# Designing a minibinder for an Oscillibacter DUF4313 protein

The target is a DUF4313 domain-containing protein from Oscillibacter.

Target sequence: MKKQWTNFPGLHDEHIVSLHKEAYLNNQRLAVEVVAHEGGAEVPYALVTRNFSDEPISGPACSFFDSNNYGYILEWMLREGICTLTGNFVASGYCVYPEVEFDLALLQEGDAGSRAAPALAVLAGQDMLPPG

Starting binder: MSLIEEFMEELKKLSPEDRKALRKELRKEEAKTFDDPSVEEFFDVLNPGPFDYEKAIKAIEGFTLSELVRLIVVVAEYLKKN

Here is the predicted structure of the unmutated complex.
Amino acid sequence: MKKQWTNFPGLHDEHIVSLHKEAYLNNQRLAVEVVAHEGGAEVPYALVTRNFSDEPISGPACSFFDSNNYGYILEWMLREGICTLTGNFVASGYCVYPEVEFDLALLQEGDAGSRAAPALAVLAGQDMLPPG
Amino acid sequence: MSLIEEFMEELKKLSPEDRKALRKELRKEEAKTFDDPSVEEFFDVLNPGPFDYEKAIKAIEGFTLSELVRLIVVVAEYLKKN
Repeated sequence: MKKQWTNFPGLHDEHIVSLHKEAYLNNQRLAVEVVAHEGGAEVPYALVTRNFSDEPISGPACSFFDSNNYGYILEWMLREGICTLTGNFVASGYCVYPEVEFDLALLQEGDAGSRAAPALAVLAGQDMLPPG
Repeated sequence: MSLIEEFMEELKKLSPEDRKALRKELRKEEAKTFDDPSVEEFFDVLNPGPFDYEKAIKAIEGFTLSELVRLIVVVAEYLKKN
């Protein structure tokens, strides 16, 4: 099943990107992040969702899209079939943020959890022995 | 204890000088989201003055896990270097 794209219209031509599903910490709503592959490393490029916590959401695969910053990404995702418009939206400031439903089969699990414990250990001053 | 609580325990240990320096370092980081109010609220927590634990938690709770982990890494790398 395709989970990487070479035609992303983002920062650099022909970057390999993947889409990572994550969650907002305060309400566990779906967050989606575009992750670029640079030299064998995964580099976060764009968090394309917004968490309007006071607004209802249609379901667990849905989220509001940050079309104010990433409208060109929304257009690409719609064209690729990565998401579809639900018909709902939030107006905030001078912007309209459409709700989309993501095809969860096209999203990968984020790896942020695997990076959290080592980073927290370093922050807490555990810089002595290797694991084990 | 949750990841947020563990991070908050380390943040509250920072002196006002550390918070000022950390804010400067975080300002150098390229922002991925221009309209994320939780990020702006977090930068306010690093301003001079008493540490506002409640405001910091509220801001961080608006992050994704990836955003929180990225923040932890930046803070850890800063403290390791300084």

All structures and binding effects here, however believable, are computed rather than measured.

## The terminal helices and the loops

What happens when the binder takes E10I in helix 1 and K58E in helix 4?

The design is about as likely to bind, by the model, so the starting sequence remains the incumbent. Isoleucine rests against target L123 just as the glutamate does, and position 58 makes no lasting target contact with either charge.

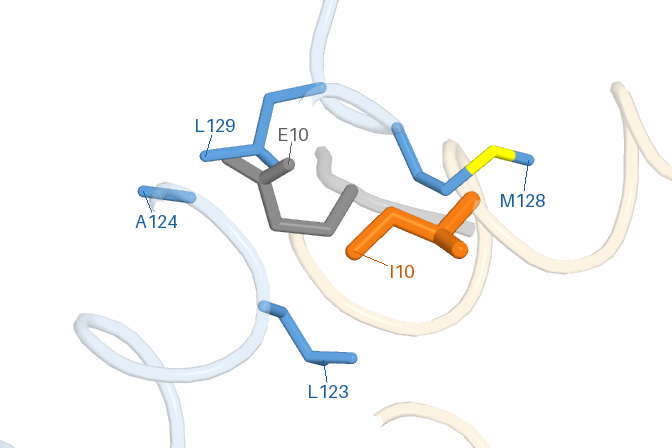
E10I beside target L123, A124, M128 and L129, with the old side chain gray, the new one orange and target residues blue. Here and below, any dashes link polar atoms that lie close in one sampled model; the text goes by what most predictions agree on, which may be fewer bonds.

How does the binder fare with D35N, in the loop after helix 2, and E61M in helix 4?

The calculation favors this design, and both mutations carry forward. D35 only grazes target N69, whereas N35 hydrogen-bonds to target D66 and the backbone of L47 and T49. Unlike aspartate, an amide can donate hydrogen bonds to an acid. M61 keeps the backbone bond to target N26 and adds packing against L25 and N26, while binder D36 engages target Y24 and N51. Either mutation could supply the gain.

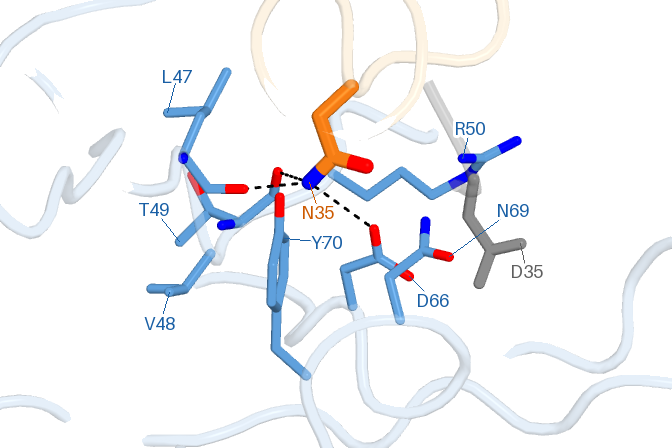
D35N near target L47, T49, D66 and N69, with the old binder laid onto the new pose.

What follows from R70V and L79A, both in binder helix 5?

The calculation has no clear preference, and the incumbent stays. R70V gives up a salt bridge to target E33 but also removes a positive charge near target R115, effects that may offset each other. The short A79 loses leucine's contact with target L129.

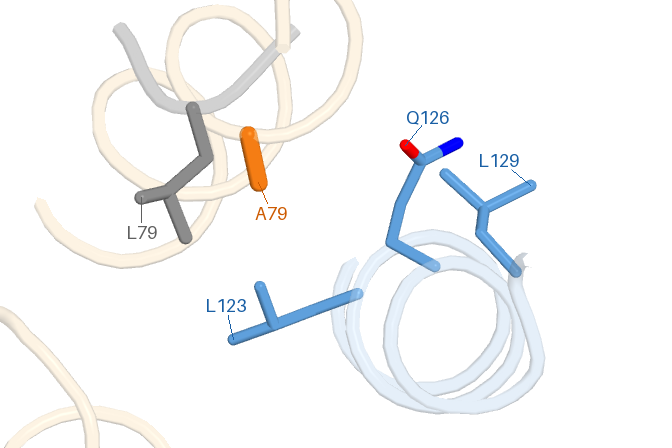
L79A with target L123, Q126 and L129.

Near the binder's ends, what do L3K and K80E do?

They make it less likely to bind, by the model, and are dropped. K3 still lies against target L120, though a charged side chain is probably a poorer partner for leucine. E80 loses a backbone-mediated hydrogen bond to target Q126, and binder E6 and A76 lose their packing with target L120 and L123, respectively.

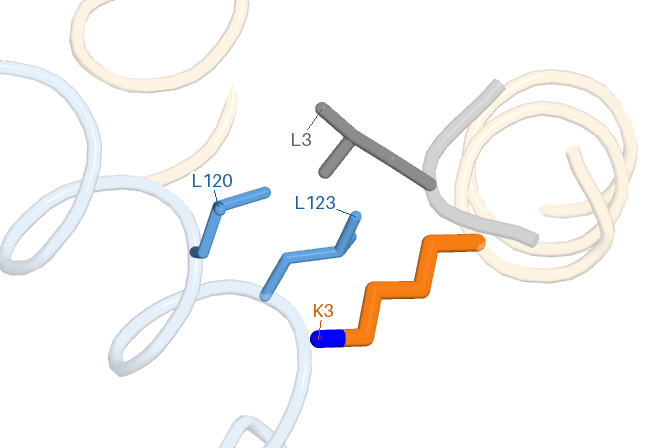
L3K beside target L120 and L123, with the old binder superimposed on the new pose.

Suppose the binder instead takes E6G in helix 1 and L79I in helix 5?

By the model, the chance of binding is essentially unchanged, so neither is kept. Glycine surrenders the contact with target L120, and I79 no longer reaches target L129. Both contacts appear dispensable.

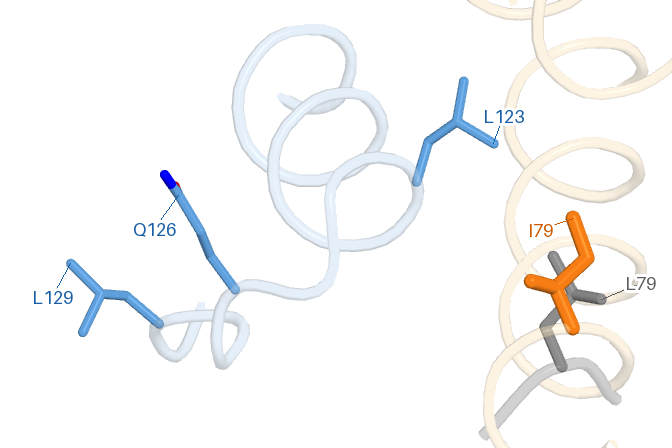
L79I alongside target L123, Q126 and L129.

## Around the target's strands

What comes of T64S, in the loop before binder helix 5, together with V73E within that helix?

The design is more likely to bind, by the model, and becomes the incumbent. V73 only skims target A119, but E73 forms a salt bridge with target R115. S64 retains the contact with target Y24, while binder L65 gains a backbone-to-backbone hydrogen bond with target A23 and binder L68 meets target L25. The charge pair, a better-seated loop or both could be responsible.

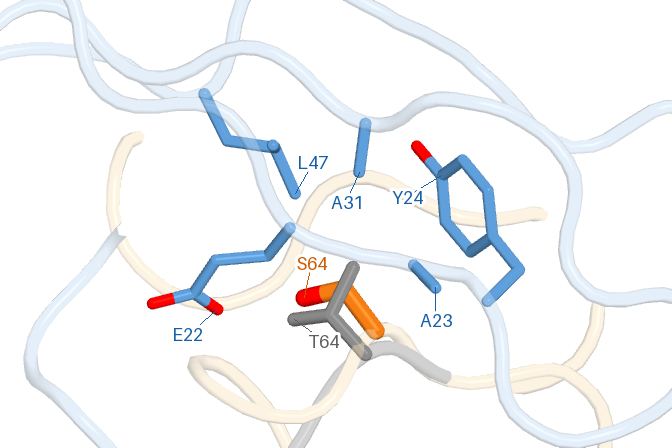
T64S among target E22, A23, Y24, A31 and L47.

How is the binder affected by the loop mutation F34Y and by G62Q at the end of helix 4?

The pair is disfavored by the calculation and set aside. Neither ring at 34 holds a steady target contact, and Q62 preserves the backbone hydrogen bond to target N51. Binder K32 leaves target Y45 and binder N35 leaves target L47, although binder D36 gains a salt bridge to target R50. These mixed changes offer no clear explanation.

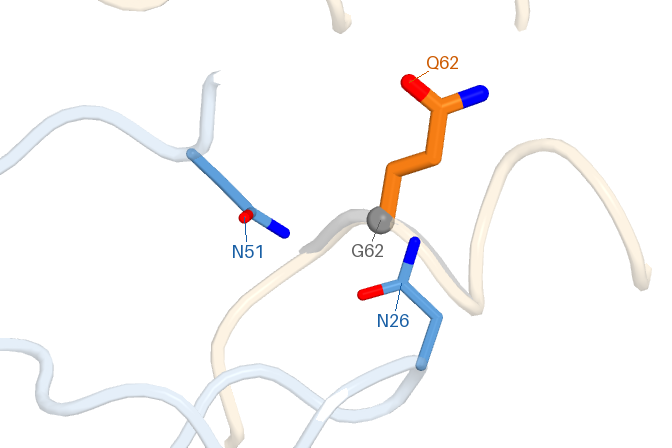
G62Q near target N26 and N51.

What is the effect of F7W in binder helix 1 with S66E in helix 5?

Binding becomes far less likely, by the model, and the incumbent stands. W7 meets target L123 as phenylalanine does. The small S66 hydrogen-bonds with target E22 and E33, whereas glutamate puts negative charge beside both and beside target D111. That repulsion plausibly outweighs its new salt bridge to target R115, though tryptophan's bulk may also cost something.

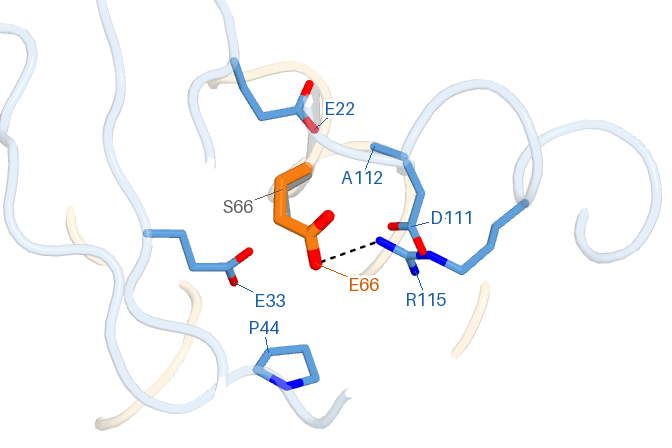
S66E amid target E22, E33, D111 and R115.

What about R23S and E30M, both in binder helix 2?

This design is favored by the calculation and takes over as incumbent. Neither position has a lasting target contact before or after, so any effect seems indirect. Binder K32 trades target Y45 for a backbone hydrogen bond to target Y70, binder T33 settles against target P44 and Y45, and binder N35 releases target L47. The end of helix 2 may sit differently.

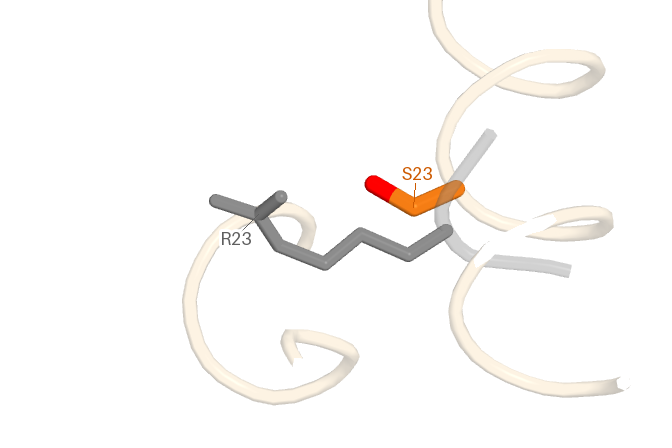
R23S, with no target residue close enough to be drawn.

How does the binder respond to E10I in helix 1 paired with S66R in helix 5?

It is less likely to bind, by the model, and neither mutation survives. I10 keeps target L123 and adds M128. R66 replaces serine's hydrogen bonds with salt bridges to target E33 and D111, but approaches the like-charged target R115, while binder T33 loses target P44 and Y45. Since E10I appears in an earlier neutral design, suspicion falls on arginine: this site may dislike long side chains of either charge.

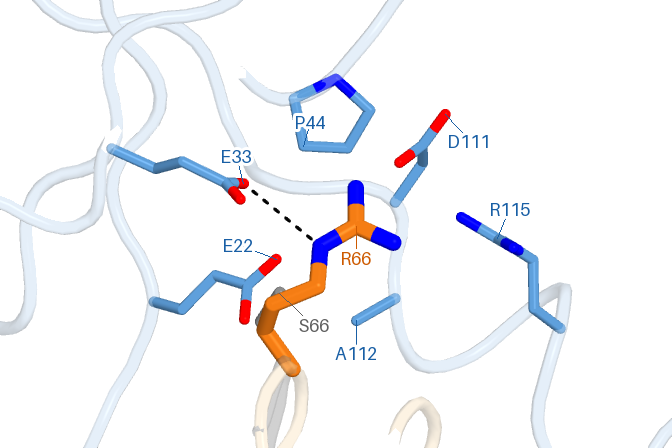
S66R amid target E22, E33, D111 and R115.

What results when the binder combines L3K in helix 1 with the loop mutation S64G?

The calculation disfavors the combination, leaving the incumbent in place. This time K3 loses target L120, and G64 only brushes target A23 and Y24, where serine sits against Y24. Either loss could matter, as could glycine's added flexibility.

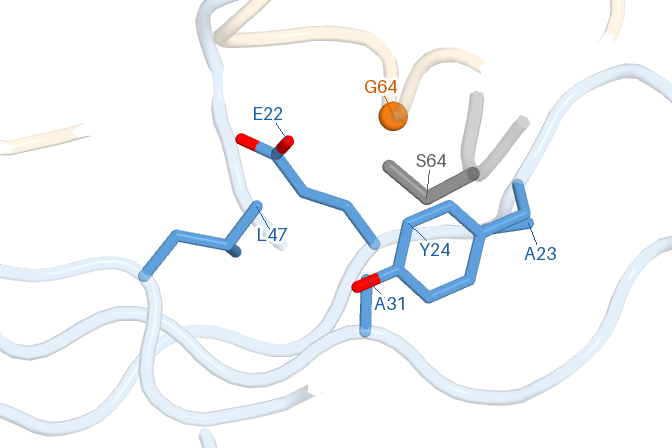
S64G near target A23 and Y24.

## The target's helical face and neighboring strands

What do L3M in binder helix 1 and E67D in helix 5 produce?

The design is strongly disfavored by the calculation and is discarded. M3 still contacts target L120, but the shorter D67 scarcely reaches target L47, against which glutamate packs. Binder T33 also parts from target P44, Y45 and A46. Length at 67 may matter even with charge conserved, though methionine's share is unknown.

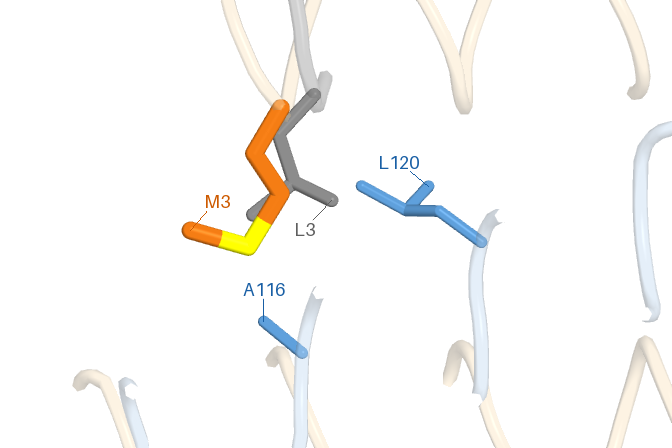
L3M beside target A116 and L120.

Where do F63H, in the loop before helix 5, and E73L leave the binder?

They leave it much less likely to bind, by the model, so the incumbent holds. H63 maintains the backbone bond with target L25. L73 rests against target A119 but forfeits the salt bridge to R115, and binder K32 and T33 lose target contacts too. This fits a useful role for E73, although a more polar ring at 63 might also unsettle the binder.

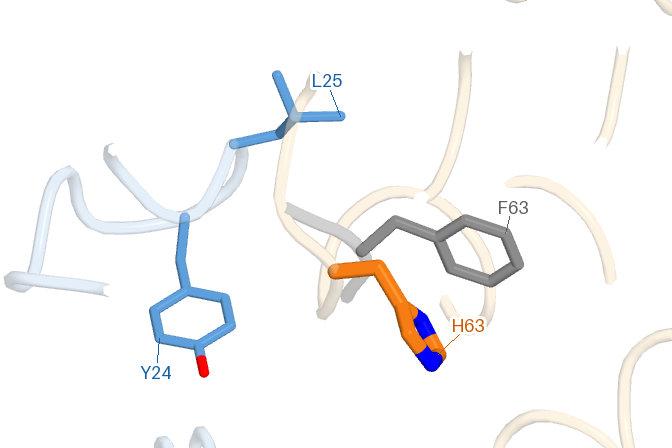
F63H next to target Y24 and L25.

How do E6W in binder helix 1 and P37Q in helix 3 compare with the incumbent?

The calculation disfavors them by a wide margin, and both are dropped. W6 contacts target L123 and A124 in place of L120. Q37 hardly meets target R50, which proline lies against, and binder N35 loses its backbone hydrogen bond to that arginine. Since glycine at 6 is tolerated, tryptophan's bulk or the disturbance around target R50 seems a likelier cause than losing E6.

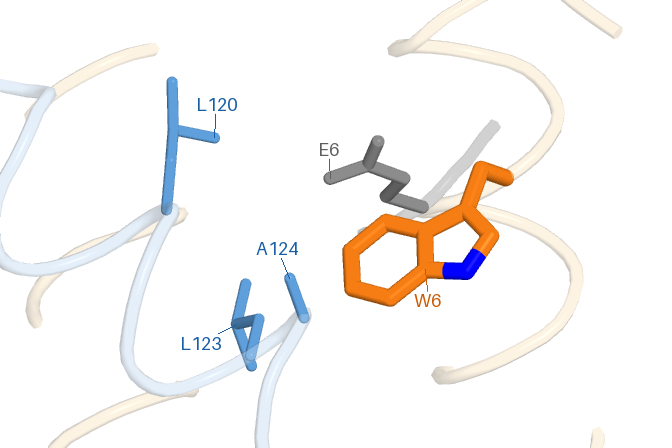
E6W with target L120, L123 and A124.

## Beside the target's loops

What happens with F34Y in the binder's loop and P37D in helix 3?

Binding is more likely, by the model, and both mutations join the incumbent. D37 turns proline's packing with target R50 into a salt bridge. In this background F34 already contacts target L47; tyrosine keeps that contact and, with its added hydroxyl, hydrogen-bonds to target E33. F34Y also occurs in a disfavored design, so its value may depend on context, or D37 may provide the gain.

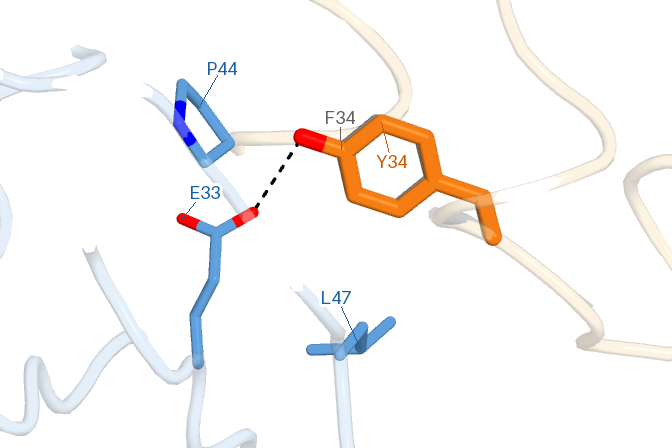
F34Y near target E33, P44 and L47.

What is the result of I60V and G62Q, both in binder helix 4?

The design is disfavored by the calculation and is not adopted. Either residue at 60 only grazes target L25, and Q62 keeps the backbone bond to target N51. However, binder N35 loses its bond to target R50, and binder D36 disengages from target Y24. Both designs containing G62Q fall behind, perhaps because glycine permits a backbone shape at the helix end that glutamine resists.

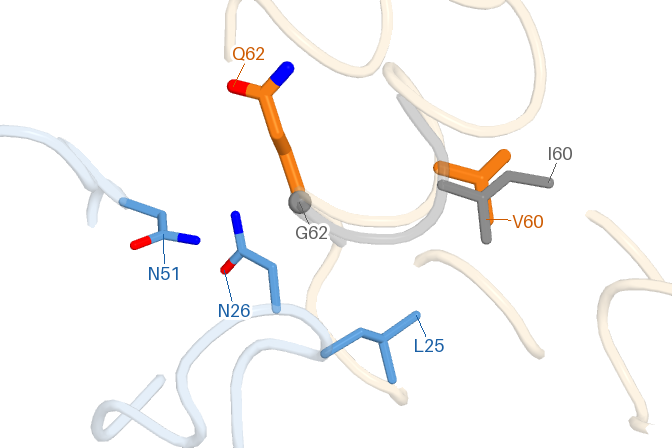
G62Q and I60V with target L25, N26 and N51.

## The whole interface

The best design overall carries R23S, E30M, F34Y, D35N, P37D, E61M, T64S and V73E. It is far more likely to bind than the start, by the model, and its interface is predicted with confidence.

Final binder: MSLIEEFMEELKKLSPEDRKALSKELRKEMAKTYNDDSVEEFFDVLNPGPFDYEKAIKAIMGFSLSELVRLIEVVAEYLKKN

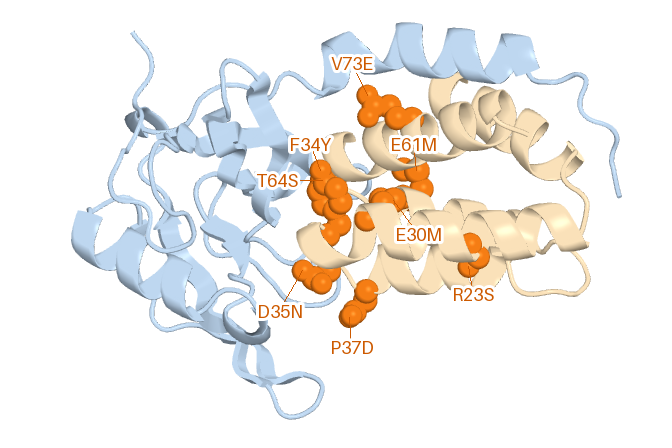
The final complex, with the target pale blue, the binder pale orange and side chains that differ from the start as orange spheres.

The predictions favor a largely nonpolar surface against the target's helical stretch from A112 to A124, supplied by binder L3, F7, L65, V69, I72 and A76. Binder M61, F63 and L65 make backbone bonds to target N26, L25 and A23, while binder residues 32 to 36 add packing and hydrogen bonds, including those from tyrosine at 34 and asparagine at 35.

The favored designs also match charge locally, with acids at binder 37 and 73 facing target R50 and R115, and a small, neutral serine at 66 beside target E22 and E33. They keep glycine at 62, serine at 64 against target Y24, and glutamate's reach at 67 toward target L47.

Because mutations come in pairs, each single-position preference is an inference. With that caution, the predictions favor avoiding long charged residues at binder 66, glutamine at 62, replacements for L3, great bulk at 6 or 7, further shortening at 64 or 67, and histidine at 63 combined with loss of the acid at 73.